Mutating a nanobody against MoaD

The target is the bacterial molybdenum cofactor biosynthesis protein MoaD.

Target sequence: MSVIVRIPTALRKITADQDRVPADGASLSQCIASLETSYPGLKERLCDEAGEIRRFVNVYVNGEDVRFLQGLATPLNDGDEVSIVPAVAGGRTAWP

Starting nanobody, numbered sequentially along its chain: EVQLVESGGGLVQAGGSLRLSCVASGITSSLLAMAWYRQPPGNERDWVATIILDVTYYADSVKGRFTVSRDNAKNTLYLQMNSLEPEDTATYYCWDPDRDIWGQGTLVTVSS

The predicted pose of the binder on its target:
């Protein structure tokens, strides 16, 4: 499965300033592994040492938050758009 | 075990400056995201600023006056507060969102 991954500003130093990069995978976890192969250091920024998506990182597949799908096991199709978005607090006690 | 300790608070006149520090101890991996919150007397805790990797974010009320930085070699987060106003009076906390831990806070009092 060939997908496009949208890269937030905070990670663009790793992707050589690209805001969109191609990746491959039948699932989000495989997509992240494909990203790590192309851009070493990305997986560590997205996932913690237990392999879970970090609490300050949101991941969307075609606009839907993967925490409401299958998380890292979320299936991907050709042409899907995966967006990586930092969870920035907005000036209220919005964080858990 | 990870602990966060804030320091640098105190009494300052309006228009003055302070620099707060938050020292993280017991860290075995990089601190990727850290935040500053403040709790004015008798009010709820409000977000002030966040740093994620190398990118900083600020509440509208502090933009242009406050600057977040960090020194990864010292595991220390800084909050430079300039042009302080009485409304900035609060207990300031640092927070590690990945680990969901808070410091004990440092009091900042801004007198008119």
């Amino acid at each position: 499965m060939s997908v496009i991954v949208r890269i937030p500003t905070a990670l663009r130093k790793i992707t050589a300033d690209q805001d969109r990069v191609p990746a491959d995978g039948a699932s989000l976890s495989q997509c992240i592994a494909s990203l790590e192969t192309s851009y070493p250091g990305l997986k560590e920024r997205l996932c913690d040492e237990a392999g879970e998506i970090r609490r300050f990182v949101n991941v969307y597949v075609n606009g839907e938050d993967v925490r409401f799908l299958q998380g890292l096991a979320t299936p991907l199709n050709d042409g899907d758009e995966v967006s990586i978005v930092p969870a920035v607090a907005g000036g209220r006690t919005a964080w858990p | 075990e990870v602990q966060l300790v804030e320091s640098g608070g105190g009494l300052v006149q309006a228009g003055g400056s302070l620099r707060l520090s938050c020292v993280a101890s017991g860290i075995t991996s990089s601190l990727l995201a850290m935040a500053w919150y403040r709790q004015p007397p008798g009010n709820e805790r409000d977000w002030v600023a966040t740093i994620i990797l190398d990118v900083t974010y600020y509440a509208d009320s502090v933009k242009g006056r406050f600057t977040v930085s960090r020194d990864n070699a010292k595991n220390t987060l800084y909050l430079q507060m300039n042009s302080l106003e009485p409304e900035d009076t609060a207990t300031y906390y640092c927070w590690d969102p990945d680990r969901d831990i808070w410091g004990q806070g440092t009091l900042v009092t801004v007198s008119s």

Every structure and every effect on binding here is a computed estimate, presumably reasonable but not measured.

What's the predicted binding outcome of V55E? No meaningful shift. In the binder's CDR2 loop, glutamate rests against the target's T9 and A10 just as valine does, which suggests this spot tolerates a charge. Other contacts come and go, including the loss of a salt bridge between binder D54 and target K13. We keep the starting design.

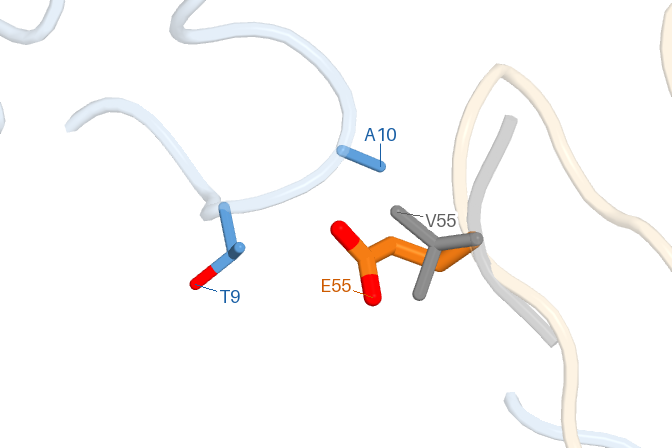
V55E beside target T9 and A10, with the old side chain gray, the new one orange and target residues blue. Dashes in these pictures mark polar contacts in a single prediction; the text counts only contacts that most of the models share.

Up, down, or flat: how do I52E, Y57T and D98N together affect predicted binding? Far down. Originally, CDR2 residues I52 and Y57 cover target P86 and V88, while D98 in CDR3 pairs with target R54. The mutant has no reliable placement on the target and is dropped. Losing both nonpolar surface and a charge pair could explain this, but we cannot single out one mutation.

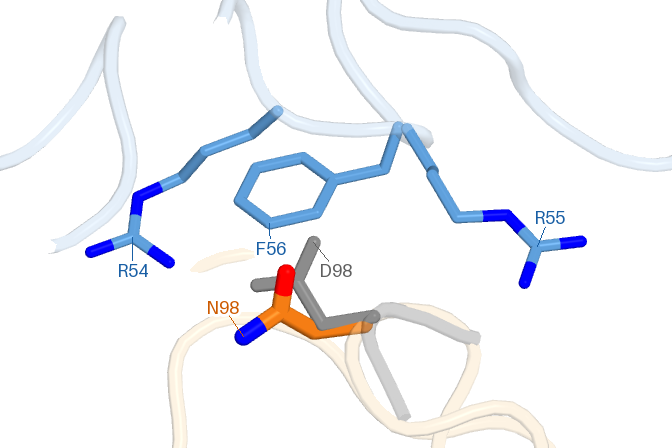
D98N overlaid on the earlier pose, with target R54, R55 and F56.

Can you tell how binding shifts, if at all, with A33R, L53Y and P97Y? The prediction shifts sharply downward. Binder A33 in CDR1, L53 in CDR2 and P97 in CDR3 originally touch target F56, R45 and W95, respectively. All three grow larger, so crowding is plausible, but without a trustworthy modelled complex we cannot locate the trouble. The starting design stays.

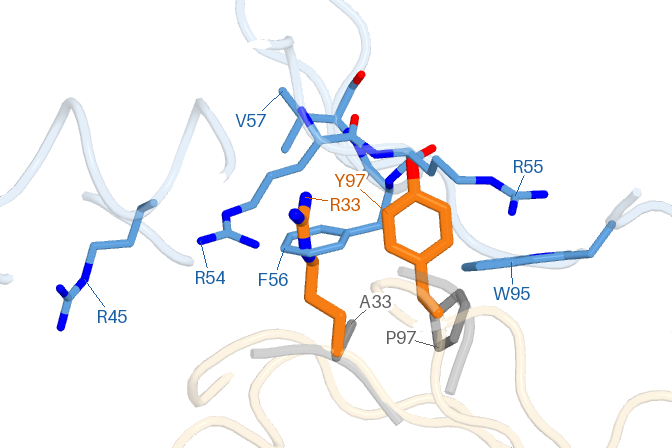
P97Y and A33R overlaid on the earlier pose, near target R45, F56 and W95.

Does D100Y strengthen binding? No, predicted binding stays about the same. This CDR3 position gives up its salt bridge to target R55, but tyrosine still lies against that arginine, and binder W95 and W102 pick up target P96. The charge pair seems replaceable, though the swap earns nothing, so D100 stays.

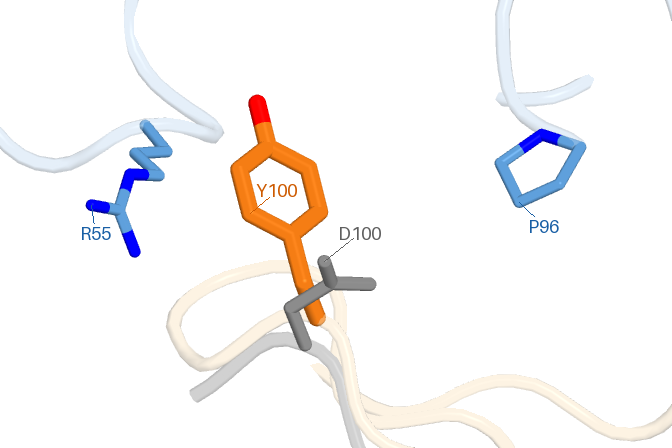
D100Y with target R55 and P96.

What outcome should we expect from D98Y alone? A large reduction in predicted binding. Binder D98 forms a salt bridge with target R54, hydrogen bonds to the backbone of R55 and rests against F56. A bulky, neutral tyrosine probably cannot reproduce that compact arrangement, and the mutant finds no dependable pose. Here the loss traces to one position, and we retain the aspartate.

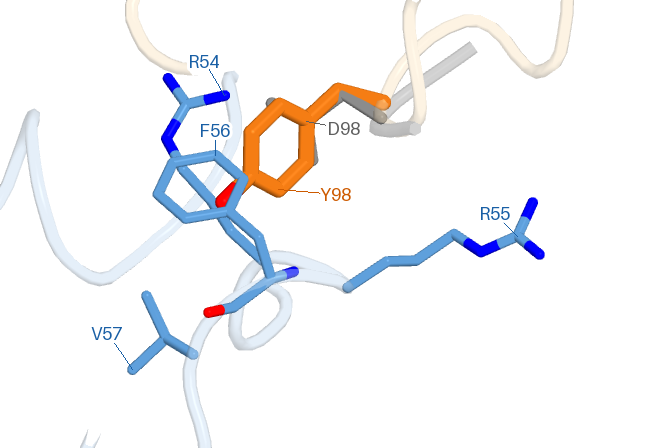
D98Y overlaid on the earlier pose, with target R54, R55, F56 and V57.

Up, down, or flat: where does D54S take predicted binding? Flat. The CDR2 aspartate pairs with target K13, whereas serine makes no lasting contact. Elsewhere, binder Y37 meets target W95 and binder D98 loses its backbone hydrogen bond. The K13 bridge appears to contribute little, as is common for charge pairs exposed to water. The mutation is not kept.

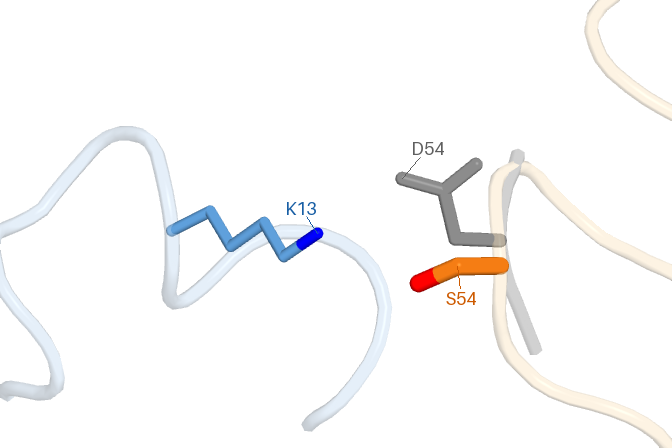
D54S with target K13.

How does binding shift, if at all, with V55M, Y57F and D98Y? It is predicted to fall steeply. The original residues touch target T9 and A10, V88, and the stretch from R54 to F56, respectively, but the mutant cannot be placed with confidence. Since D98Y does comparable damage alone, it is the likely cause, and we learn little about the two CDR2 mutations. All three are discarded.

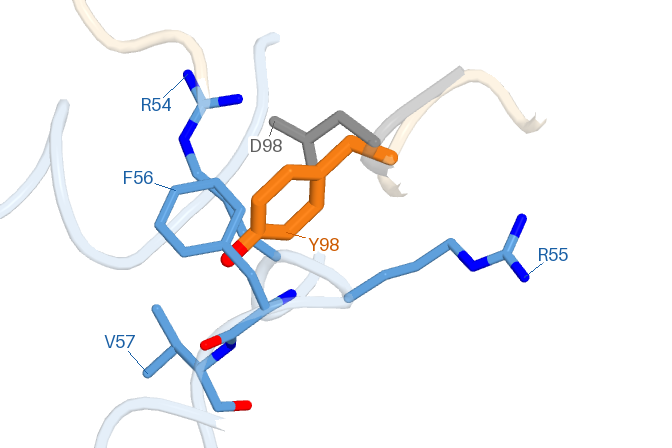
D98Y in the triple mutant, overlaid on the earlier pose near target R54, R55 and F56.

Does S29H tighten the binder's hold? No, modelled binding is about unchanged. In CDR1, serine only grazes target E49, while the longer histidine leans on it and forms a hydrogen bond. Perhaps that bond merely repays the cost of taking polar groups out of water. The starting sequence remains the best design so far.

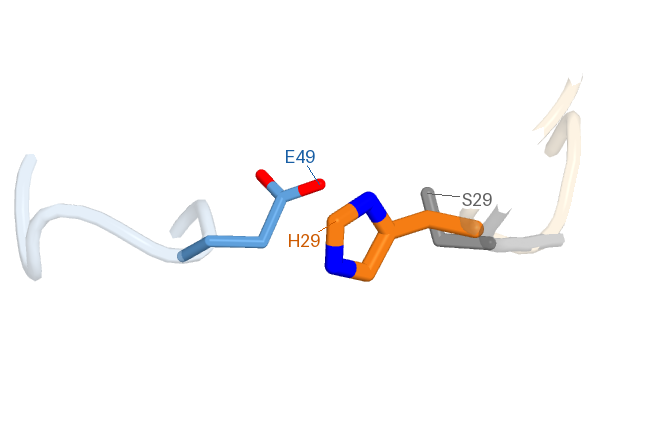
S29H with target E49.

What's the predicted outcome of L53I? An improvement. Both side chains sit against target R45 from CDR2, so the contacts do not explain the gain. Isoleucine branches closer to the backbone and might subtly alter the loop's fit, but that is conjecture. L53I is carried forward into the best design so far.

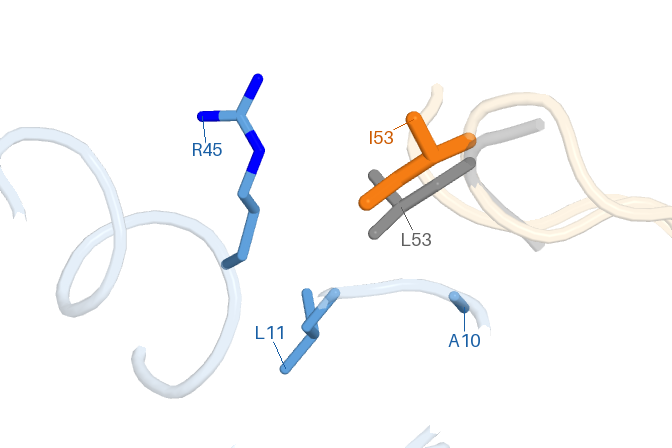
L53I with target A10, L11 and R45.

Up, down, or flat: what does adding I52L do to predicted binding? Down. Binder I52 touches target A10 and P86, and leucine extends that reach to F56 and V88. Meanwhile, binder W47 and Y57 both lose target V88. In this setting leucine may gain its contacts at its neighbours' expense, so we keep I52.

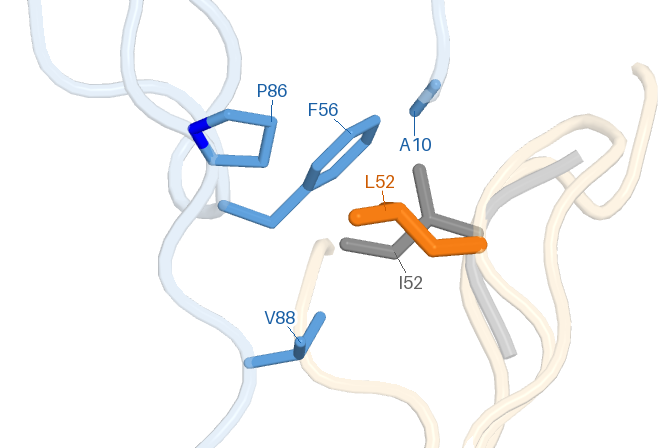
I52L with target A10, F56, P86 and V88.

Can you say which way binding moves, if at all, with A33S and D98R? Far downward, by prediction. Binder A33 and D98 both adjoin target F56, and D98 also engages target R54 and R55. The mutant has no credible pose and is set aside. Putting a positive charge where aspartate faces arginines is a likely cause, although the serine's share is unknown.

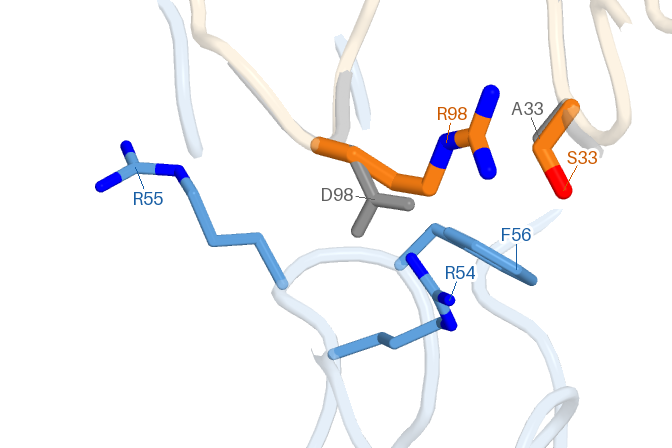
D98R and A33S overlaid on the earlier pose, with target R54, R55 and F56.

Do T28E, I53Y and V55E together strengthen binding? Yes, they are predicted to strengthen it. Where binder I53 meets only target R45, tyrosine spreads across A10, L11, R45, F56 and P86 and hydrogen bonds to the R45 backbone. A broad ring with a polar tip seems well suited to this largely nonpolar patch. Position 28 in CDR1 makes no stable contact either way, and binder E55 keeps target A10 while losing T9. Tyrosine is the tempting explanation, but this mutant does not isolate it. All three mutations join the best design so far.

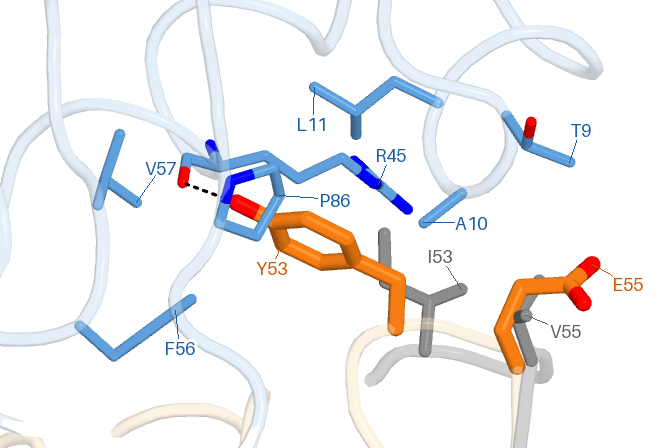
I53Y and V55E near target A10, L11, R45, F56 and P86.

What's the outcome of I52L with Y53F? No meaningful shift in predicted binding. Leucine adds target A10 to its position's contacts with F56 and P86. Phenylalanine preserves most of the tyrosine's packing but loses target P86 and the hydrogen bond to the R45 backbone. The mutations could each be neutral, or they could cancel. The pair is not adopted.

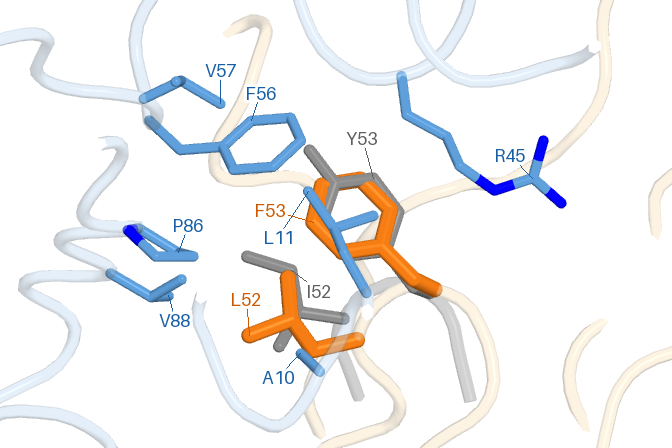
Y53F and I52L near target A10, L11, R45, F56 and P86.

Up, down, or flat: how does L32F affect computed binding? Flat. In CDR1, leucine already lies against target R54 and F56, and phenylalanine also reaches E44 and R45. Those added neighbours are charged and flexible, so they may offer a nonpolar ring little reward. We stay with L32.

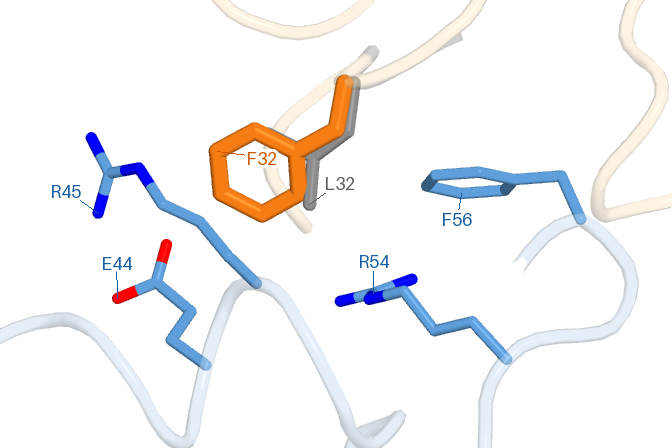
L32F with target E44, R45, R54 and F56.

How would you expect binding to shift, if at all, with S29T and L32R? The prediction shifts downward. Threonine loses the hydrogen bond that binder S29 makes to target E49 in this design. Arginine replaces the leucine's packing on target R54 and F56 with a positive charge near R54, and binder D100 loses its salt bridge to target R55. Repulsion and lost packing are plausible causes, though the two mutations cannot be separated. Neither is kept.

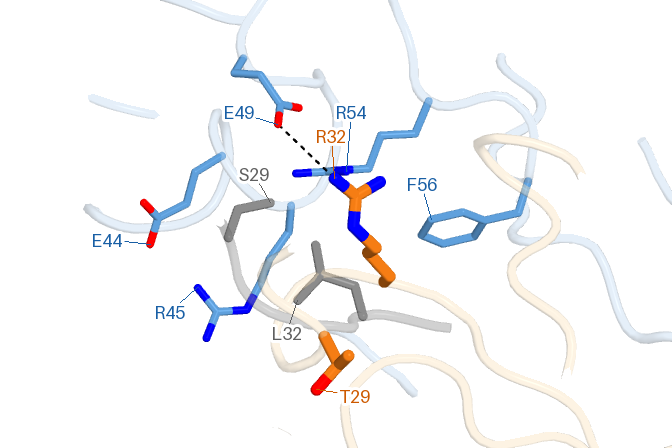
L32R and S29T near target E49, R54 and F56.

Does D54E strengthen binding? No, it is expected to stay about the same. Glutamate preserves the charge in CDR2, yet only brushes target K13 where aspartate forms a salt bridge. As with D54S, losing that bridge appears to cost little. D54 remains.

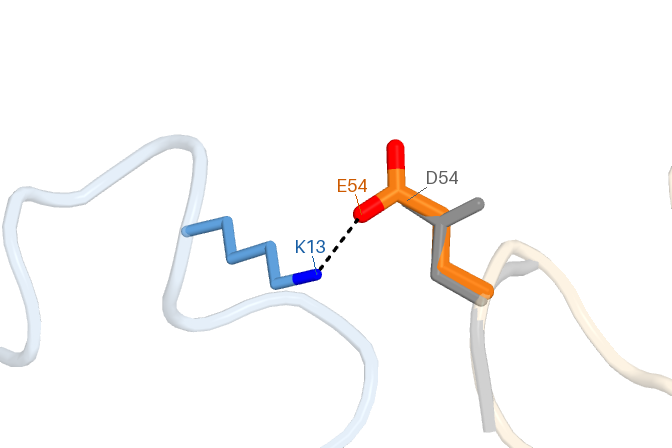
D54E with target K13.

What's the outcome of I52L alone, now that the binder carries E28, Y53 and E55? An improvement in predicted binding, and we keep it. Leucine holds target F56 and P86 and adds A10, although binder L32 slips off F56. This time binder W47 and Y57 give up no contacts, which may be why a mutation that hurts beside I53 helps here. This mutant also differs from the I52L and Y53F pair only by the tyrosine hydroxyl, suggesting that the hydrogen bond to target R45 is worth having.

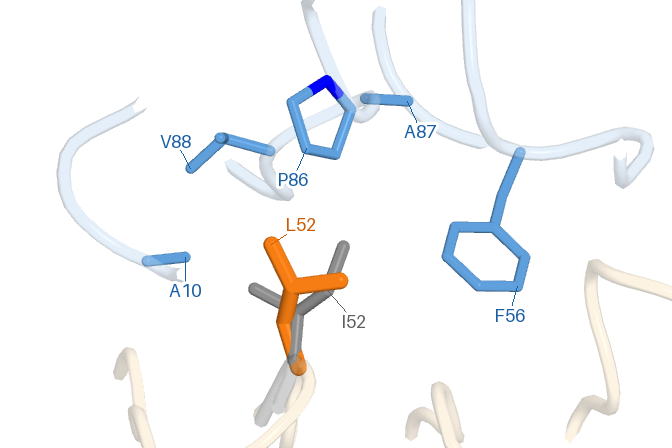
I52L with target A10, F56, P86, A87 and V88.

Up, down, or flat: how do P97Y and D100R affect predicted binding? Up. In CDR3, proline touches target F56 and W95, whereas tyrosine lies against F56 and V88 and hydrogen bonds to the backbone of A89. Binder D100 by now hardly reaches target R55, while arginine rests against it and bonds to its backbone, which may offset the closeness of like charges. Elsewhere, binder L32 regains target F56, and the binder's framework residue D60 forms a salt bridge with target R92. Both mutations are kept, with neither credited alone. Since tyrosines prove acceptable at 53 and 97, A33R becomes the main suspect in the earlier triple mutant, though the surrounding sequence differs.

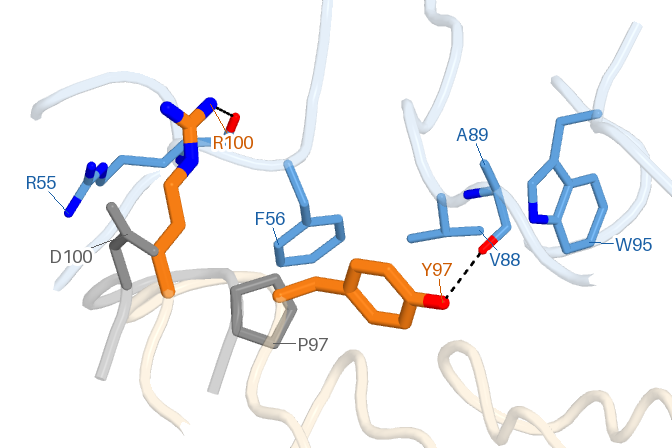
P97Y and D100R with target R55, F56, V88, A89 and W95.

The best design overall carries T28E, I52L, L53Y, V55E, P97Y and D100R. It is predicted to bind far better than the starting nanobody, with a confidently modelled interface.

Final sequence: EVQLVESGGGLVQAGGSLRLSCVASGIESSLLAMAWYRQPPGNERDWVATILYDETYYADSVKGRFTVSRDNAKNTLYLQMNSLEPEDTATYYCWDYDRRIWGQGTLVTVSS

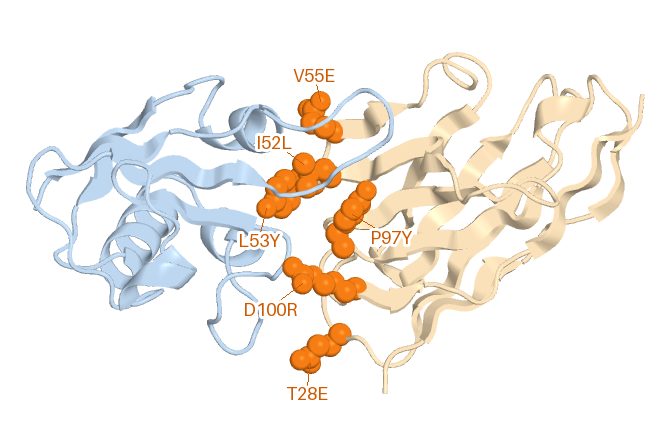
The whole final complex, with the target pale blue, the binder pale orange and side chains that differ from the start as orange spheres.

So what does MoaD want from a binder? The predictions favor surrounding target F56 and the nearby A10, L11, P86 and V88 with nonpolar and aromatic side chains, supplied here by binder L32, A33, L52, Y53 and Y97. Tyrosines at 53 and 97 combine that packing with hydrogen bonds to the target's backbone, and leucine at 52 is favored only in the design that carries Y53. The predictions also favor a short, acidic D98 facing target R54. Binder R100 adds a backbone bond at target R55, while the binder's framework residues W47 and D60 hold the target's tail from G90 to R92.

Above all, the predictions argue against replacing binder D98, since every mutant lacking it fares far worse. More tentatively, because these mutations never come alone, they disfavor arginine at binder position 32 and larger or more polar side chains at 33. Binder positions 54 and 55 appear more forgiving, and extra contacts with the target's charged surface, as with S29H and L32F, bring no predicted gain by themselves.